A binder at this site on the NADAR domain-containing protein faced a mixed chemical problem. Leucine, isoleucine and aromatic side chains lay among aspartates, glutamates and lysines, spread over loops and helices. The nonpolar patches had to be covered without burying a charge that had no partner. The binder was a 115-residue nanobody (VHH), and residues are numbered sequentially along each chain rather than by an antibody scheme.

Target sequence: MVDEIDRFDGKYLFLSNFYICDVEYDGILYPHTEAAFHAQKVFDDETKMKFTNVTPKQSKRLGRKVKLREDWNEVKDNIMYEVCKAKFEQNPDIRKLLLETGDATLIEGNTWNDQYWGVCRGKGRNQLGKTLMRIREELRE

Starting nanobody: QVQLVESGGALVQPGGSLRLSCAASGFDEYYGSIRWYRQAPGKEREWVAGMFLLGVLTSYEDSVKGRFTISRDDARNTVYLQMNSLKPEDTAVYYCNVSFFGQYWGQGTQVTVSS

This is the structural model for those sequences.
């Protein structure tokens, strides 16, 4: 029994947005939640379709180049929640793995100074970890 | 290209055992998972078991947990589903599945559990 998972790599890669699995969101099928998330930075389906056949790293790079919707900062937390919930609802094998983390604290530890979604060197809001723990509780019910 | 070939389906008596094989290739194992699904007559396809290849983590649907074991032979690039204590309700076509930039399915192998 572990009390804390603080890196989403190795055997815990299934918690990462980089994990490769089909995620259908708002009528479009993405190869991972990284793509699903970054595609929501725009409204038009044509640009969203550019995210449907790219690696997680390519999705991140493409996401920095799009013309960002004006309300992004207001909606990004909810969009992260929705795409991650879709991931675990639509993929029963990793849904089971998420539930098997029990009550462990989930922390996206990183070395690239992401202090919004994760924690770097003891600092950060860990919004992804909080989102995953919320989803874990909701799927338990 | 992703290739999946299942084998091992048979007719067995209740309480018997069977081992299914899935030869799988053509995807990056670092990101890949291999899953077993089954479909009984008149029912929707349901997930049975999965293996996340990088972490070597396994998961099982509740009704098969403790009876079924998913495992892998790295030398043969083959994933197995060992099915013990088989029941008539396990009767189904069993499918191997990979999710890697799309969903890929084998042709299926029939398992029949009957007296």
């Amino acid at each position: 029994m572990v009390d804390e998972i603080d890196r989403f790599d190795g055997k815990y890669l299934f918690l990462s947005n980089f994990y490769i699995c089909d995620v259908e969101y708002d009528g479009i099928l993405y190869p991972h939640t990284e793509a699903a998330f970054h595609a929501q930075k725009v409204f038009d389906d044509e640009t969203k379709m550019k995210f449907t056949n790219v690696t997680p790293k390519q999705s991140k790079r493409l996401g920095r180049k799009v013309k960002l919707r004006e309300d992004w900062n207001e909606v990004k937390d909810n969009i992260m929640y929705e795409v991650c919930k879709a991931k675990f609802e639509q993929n029963p094998d990793i849904r089971k793995l998420l539930l098997e983390t029990g009550d462990a604290t989930l922390i996206e530890g990183n070395t690239w100074n992401d202090q919004y979604w994760g924690v770097c060197r003891g600092k950060g809001r860990n919004q992804l970890g909080k989102t995953l723990m919320r989803i874990r509780e909701e799927l338990r019910e | 290209q992703v290739q999946l070939v299942e084998s091992g389906g048979a007719l067995v008596q209740p309480g018997g055992s069977l081992r299914l094989s899935c030869a799988a290739s053509g995807f990056d194992e670092y990101y890949g998972s291999i899953r077993w699904y089954r479909q009984a007559p008149g029912k929707e396809r349901e997930w049975v078991a999965g293996m996340f290849l990088l972490g070597v983590l396994t998961s099982y649907e509740d009704s098969v947990k403790g009876r079924f074991t998913i495992s892998r032979d790295d030398a043969r690039n083959t994933v197995y589903l060992q099915m013990n204590s088989l029941k008539p309700e396990d009767t189904a076509v069993y499918y191997c599945n990979v999710s890697f930039f799309g969903q890929y399915w084998g042709q299926g192998t029939q398992v029949t559990v009957s007296s």

Every structure and every statement about binding came from a computed prediction of the interface, not from measurement.

In the starting model, the nanobody's CDR2 lay against the target's Gly10 to Phe14 stretch and Leu97, while CDR1 and CDR3 met the target's Tyr19, Ile20 and Asp22. The nanobody's Arg35, Asp62 and Lys65 formed salt bridges with Asp93, Lys96 and Glu100, respectively, on a target helix, and its framework Trp47 rested on the same helix.

## Mutant 1

Variant p.Tyr31Asp/p.Phe52Leu/p.Gly102Ile was annotated as strongly lowering predicted affinity relative to the starting design. In the nanobody, Tyr31 of CDR1 had covered the target's Ile20, Phe52 of CDR2 had lain against Lys11, Leu13 and Tyr19, and the backbone of Gly102 in CDR3 had hydrogen bonded to Asp22. The mutant could not be placed reliably on the target. A carboxylate beside Ile20 or a branched side chain in place of glycine could each have been costly, but the three edits could not be separated.

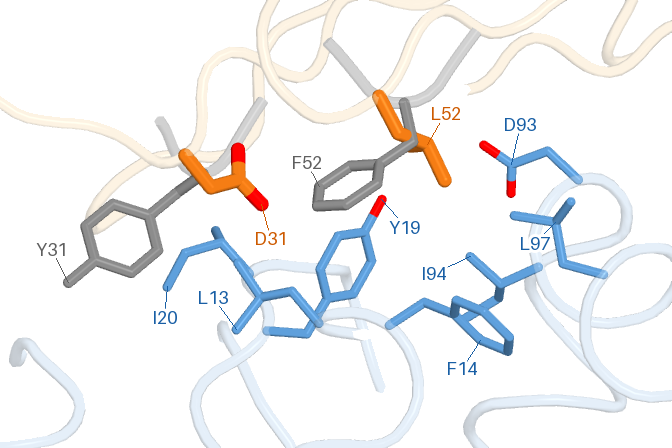
The p.Phe52Leu and p.Tyr31Asp edits near target Leu13, Tyr19, Ile20 and Leu97, with old side chains in gray, new ones in orange and target residues in blue. Dashes in these pictures mark polar contacts in a single prediction; some don't hold up in repeat predictions, and the text doesn't count them.

## Mutant 2

Given p.Leu57Tyr, the model expected greatly diminished binding. Leu57, in CDR2, had nestled against the target's Lys11, Phe14 and Leu97. Tyrosine kept Lys11 and Leu97 but lost Phe14, and the nanobody's Phe101 came away from target Ile20. The longer, rigid ring may have fitted less well than leucine and shifted the nanobody. The starting design remained the best design so far.

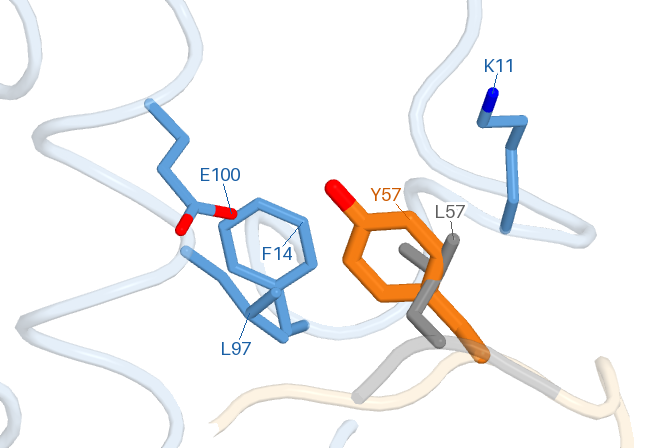
The p.Leu57Tyr edit beside target Lys11, Phe14, Leu97 and Glu100.

## Mutant 3

With p.Ser99Arg in place, recognition of the target was predicted to deteriorate sharply. Ser99, in CDR3, had hydrogen bonded to the backbone of target Asp22, and no dependable pose was found with arginine. Although a positive charge near an aspartate looks attractive, a long side chain probably could not reproduce the short-range bond of a serine hydroxyl.

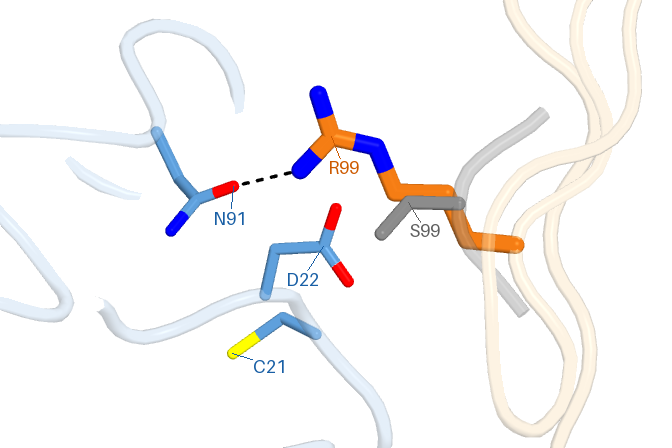
The p.Ser99Arg edit near target Cys21, Asp22 and Asn91.

## Mutant 4

Under p.Gly102Glu, the computed affinity moved far downward. The nanobody's Gly102 had offered its backbone to target Asp22, and the glutamate mutant had no well-defined binding position. Charge repulsion was possible, but the uncharged isoleucine of mutant 1 had also been part of a large loss. An inference covering both was that this close backbone approach needed glycine's small size or flexibility.

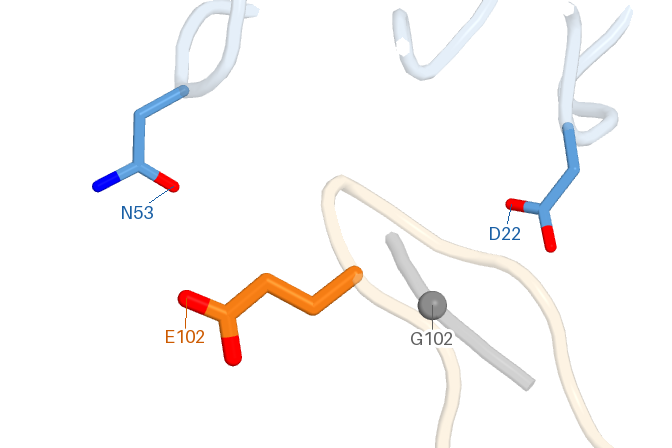
The p.Gly102Glu edit near target Asp22 and Asn53.

## Mutant 5

For p.Phe52Leu/p.Phe100Arg/p.Gly102Ile, the predicted verdict was strongly destabilizing for binding. The nanobody's Phe100, in CDR3, had only grazed target Ile20, whereas Phe52 had packed on Lys11, Leu13 and Tyr19 and Gly102 had bonded to Asp22. Again the model settled on no trustworthy complex. Mutant 4 cast suspicion on the loss of glycine, without establishing what the other two edits did.

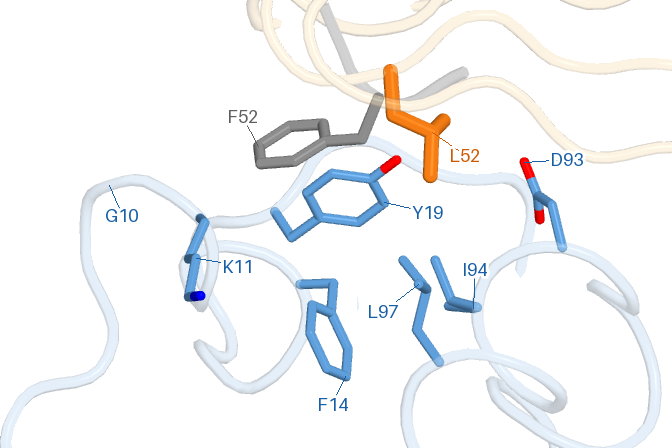
The p.Phe52Leu edit among target Lys11, Phe14, Tyr19, Ile94 and Leu97.

## Mutant 6

Variant p.Ser33Thr/p.Gly55Arg/p.Leu57Ile was classed as greatly reducing predicted affinity. Ser33 of CDR1 had hydrogen bonded to target Tyr19. In CDR2, Gly55 had brushed target Lys11, and Leu57 had packed on Lys11, Phe14 and Leu97. With no reliable pose, the cause stayed open. Arginine brought a positive charge near a lysine, while threonine and isoleucine both added branching next to the backbone, which can matter in a tight space.

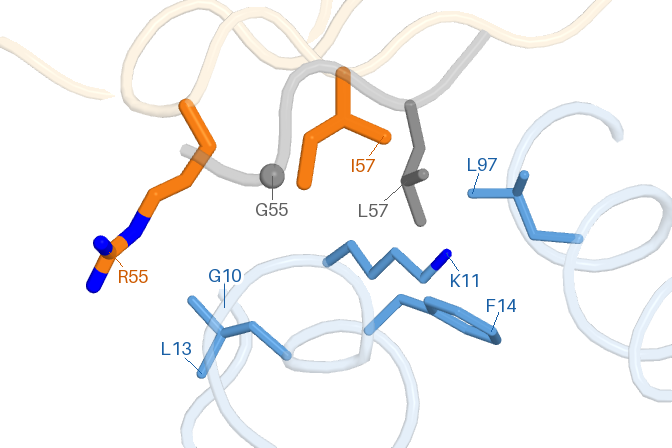
The p.Leu57Ile and p.Gly55Arg edits near target Gly10, Lys11, Leu13, Phe14 and Leu97.

## Mutant 7

Given p.Thr58Trp, much weaker binding was expected. Thr58, in CDR2, had made only glancing contact with target Leu97 and Glu100, and the large indole did no more than skim Leu97. The nanobody's Val56 gained packing on target Lys11, but its Ser33 lost the bond to Tyr19 and its Ser59 left Lys96. The added bulk apparently disturbed other contacts while covering little of the target itself.

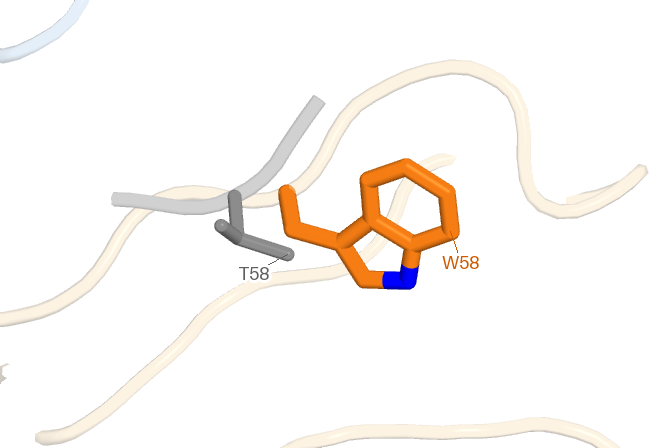
The p.Thr58Trp edit, with no target residue close enough to be drawn.

## Mutant 8

Once p.Tyr30Asn/p.Tyr31Met/p.Phe101Met was made, predicted recognition deteriorated severely. In CDR1, Tyr30 had lightly touched target Leu13 and Tyr31 had covered Ile20. In CDR3, Phe101 had packed on the target's Ile20, Pro31 and Val54. The mutant's position on the target was uncertain. Removing both rings around Ile20 may have left that patch poorly covered, though no single edit could be blamed.

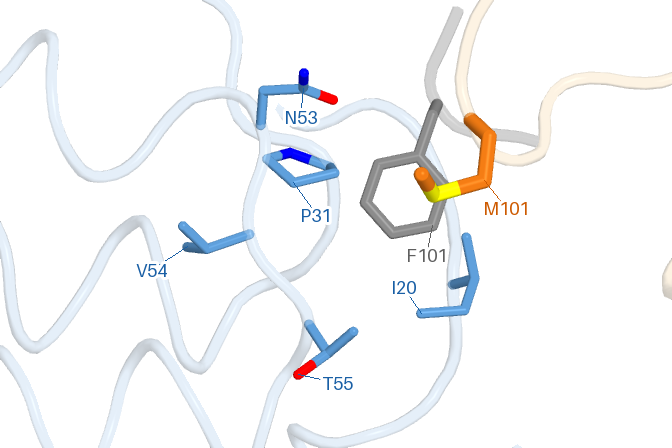
The p.Phe101Met edit near target Ile20, Pro31 and Val54, with the mutant laid onto the earlier design's pose.

## Mutant 9

Under p.Phe52Tyr/p.Ser59Asp/p.Ser99Ile, modelled affinity fell steeply, and no convincing pose remained. The nanobody's Ser59, in CDR2, had bonded to the backbone of target Asp93 and packed on Lys96 and Leu97, so aspartate there brought like charges together. Isoleucine removed the hydroxyl with which Ser99 could bond to target Asp22, and tyrosine added a hydroxyl where Phe52 had met Lys11, Leu13 and Tyr19. Any of these could have contributed.

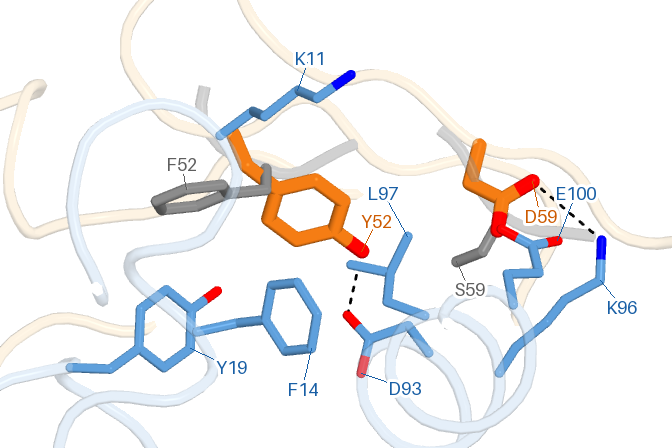
The p.Phe52Tyr and p.Ser59Asp edits near target Lys11, Tyr19, Asp93, Lys96 and Leu97.

## Mutant 10

The single edit p.Phe101Leu was predicted to destabilize binding greatly. The CDR3 ring had spanned the target's Ile20, Pro31 and Val54, and with leucine the complex could not be modelled with confidence. In this background, the smaller side chain probably gave up packing that nothing else replaced. The starting design was still the best design so far.

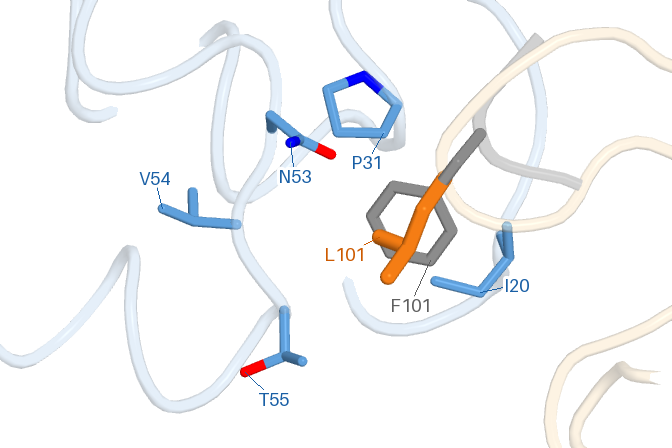
The p.Phe101Leu edit near target Ile20, Pro31, Asn53 and Val54.

## Mutant 11

Variant p.Phe52Leu was annotated as enhancing predicted affinity and became the best design so far. Phenylalanine had touched the target's Lys11, Leu13 and Tyr19. Leucine kept Tyr19 and exchanged the others for Phe14 and Leu97, suggesting that a compact, branched hydrocarbon fitted better between the target's loop and helix. The same edit had appeared in mutants 1 and 5, so their losses probably arose from the accompanying edits, which in both cases included p.Gly102Ile.

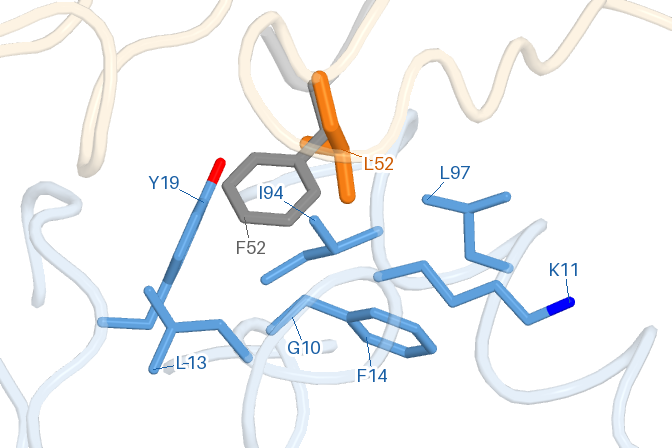
The p.Phe52Leu edit among target Lys11, Leu13, Phe14, Tyr19 and Leu97.

## Mutant 12

Given p.Leu57Tyr on top of Leu52, the model expected diminished binding, and the edit was dropped. The nanobody's Leu57 had been packing on target Lys11 and Leu97, and tyrosine added Phe14. The nanobody also gained a backbone-to-backbone bond from Tyr31 to target Ile20, a bond from Ser99 to Asp22, and packing of Phe101 on Asn53. These gains did not explain the decline. Tyrosine had now trailed leucine both with and without a Phe14 contact, so that contact was unlikely to be the deciding factor.

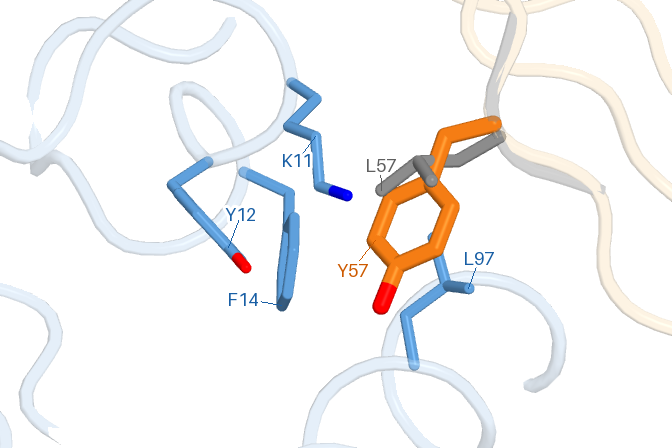
The p.Leu57Tyr edit beside target Lys11, Tyr12, Phe14 and Leu97.

## Mutant 13

With p.Tyr30Val/p.Ser33Phe/p.Leu52Ser, recognition was predicted to deteriorate markedly. In the best design so far, Tyr30 had packed on target Leu13, Ser33 had just reached Tyr19 and Asp93, and Leu52 had sat among Phe14, Tyr19 and Leu97. No credible pose emerged. Serine at 52 plausibly left a nonpolar space unfilled and phenylalanine at 33 may have crowded the interface, but neither was tested alone.

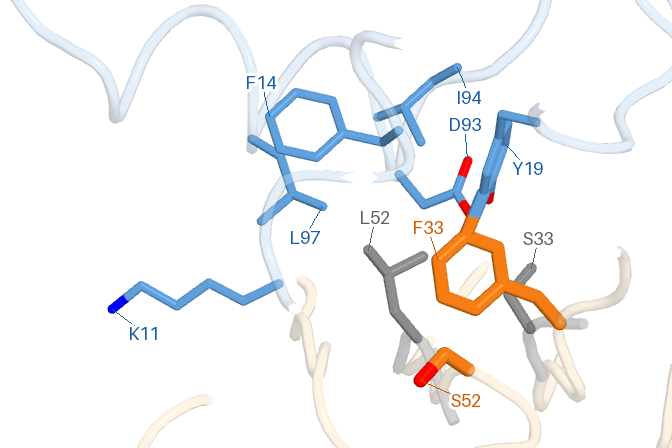
The p.Ser33Phe and p.Leu52Ser edits near target Phe14, Tyr19, Asp93, Ile94 and Leu97.

## Mutant 14

Under p.Leu54Gln/p.Gly55Val/p.Phe101Leu, computed affinity moved upward, and this mutant became the best design so far, retaining Leu52. In CDR2, Leu54 had packed on target Gly10, whereas Gln54 lay against Tyr19 and Ile20 and hydrogen bonded to the Ile20 backbone. Glutamine suits such a spot because its methylenes can pack while its amide bonds. Gly55 had scarcely met target Lys11, whereas Val55 covered Leu13. In CDR3, Leu101 gave up the ring's contacts with the target's Ile20, Pro31 and Val54 and made a backbone bond to Asp22.

The rest of the nanobody adjusted too. Tyr30 and Tyr31 left target Leu13, Leu52 traded Phe14 for Asp93 and Ile94, and Ser59 gained packing on Asp93. Since p.Phe101Leu had been strongly unfavorable in mutant 10, its effect seemed to depend on context, perhaps because Gln54 now helped cover Ile20. The gain could be credited only to the three edits together.

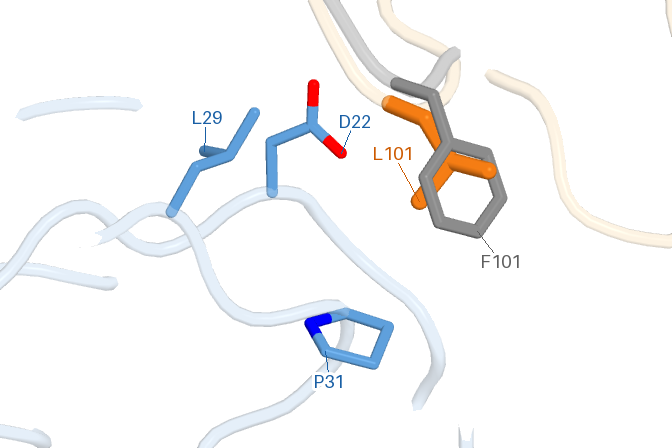
The p.Phe101Leu edit near target Asp22, Leu29 and Pro31, with the old binder laid onto the new pose.

## Mutant 15

For p.Tyr31Glu/p.Ser33Asn/p.Ser99Arg, the predicted verdict was destabilizing for binding, and the edits were not kept. The nanobody's Tyr31 had packed on target Ile20, which glutamate hardly reached. Ser33 had only brushed Asp93, while asparagine bonded to Tyr19. Arg99 replaced serine's hydrogen bond to target Asp22 with packing on Asp22 and Gln90, plus bonds to the backbone and side chain of Gln90. The nanobody's Val55 also picked up Lys11. The new contacts may not have repaid the uncovering of Ile20 and the lost Asp22 bond, though the edits were not separated.

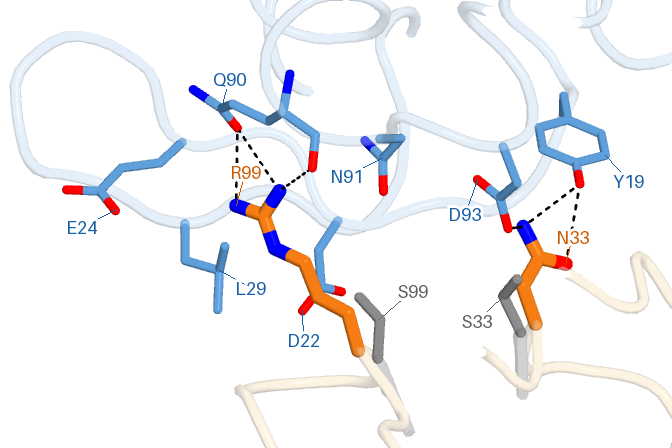
The p.Ser99Arg and p.Ser33Asn edits near target Tyr19, Asp22, Gln90 and Asp93.

## What the target favored

The best design overall was mutant 14, which differed from the start by p.Phe52Leu/p.Leu54Gln/p.Gly55Val/p.Phe101Leu. Its predicted binding was far better than that of the starting design, and its interface was modelled with confidence.

Final nanobody: QVQLVESGGALVQPGGSLRLSCAASGFDEYYGSIRWYRQAPGKEREWVAGMLLQVVLTSYEDSVKGRFTISRDDARNTVYLQMNSLKPEDTAVYYCNVSFLGQYWGQGTQVTVSS

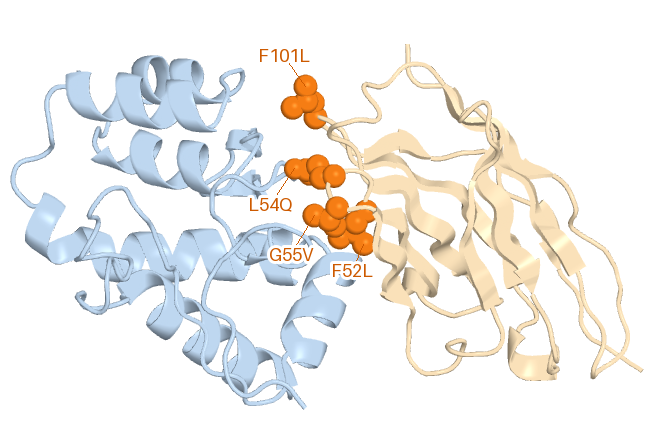
The whole final complex, with the target in pale blue, the binder in pale orange and the side chains that differ from the start as orange spheres.

The predictions favored medium-sized aliphatic side chains in CDR2: Leu52 against the target's Asp93, Ile94 and Leu97, Val55 on Leu13, and Leu57 on Lys11. Target Ile20 was best served by the nanobody's aromatic Tyr31 together with Gln54, which both packed and bonded to its backbone. Target Asp22 favored close hydrogen bonds from CDR3, supplied by Ser99 and the backbones of Leu101 and Gly102. Leucine at 101 was favored only in company with Leu52, Gln54 and Val55.

Along the target helix, the final model kept the nanobody's small polar Ser59 bonded to the Asp93 backbone. It also retained Trp47 on Pro92, Asp93 and Lys96, and the salt bridges from Arg35 to Asp93, Asp62 to Lys96 and Lys65 to Glu100, although these four framework or CDR1 residues were never varied.

The predictions argued against large aromatics at nanobody positions 57 and 58 and against replacing Ser99 or Gly102. Less directly, from combined edits, they disfavored acidic residues at 31 or 59 and serine or tyrosine at 52. Extra bulk or extra contacts alone did not improve predicted binding, which favored a close fit on the nonpolar patches and short hydrogen bonds beside them.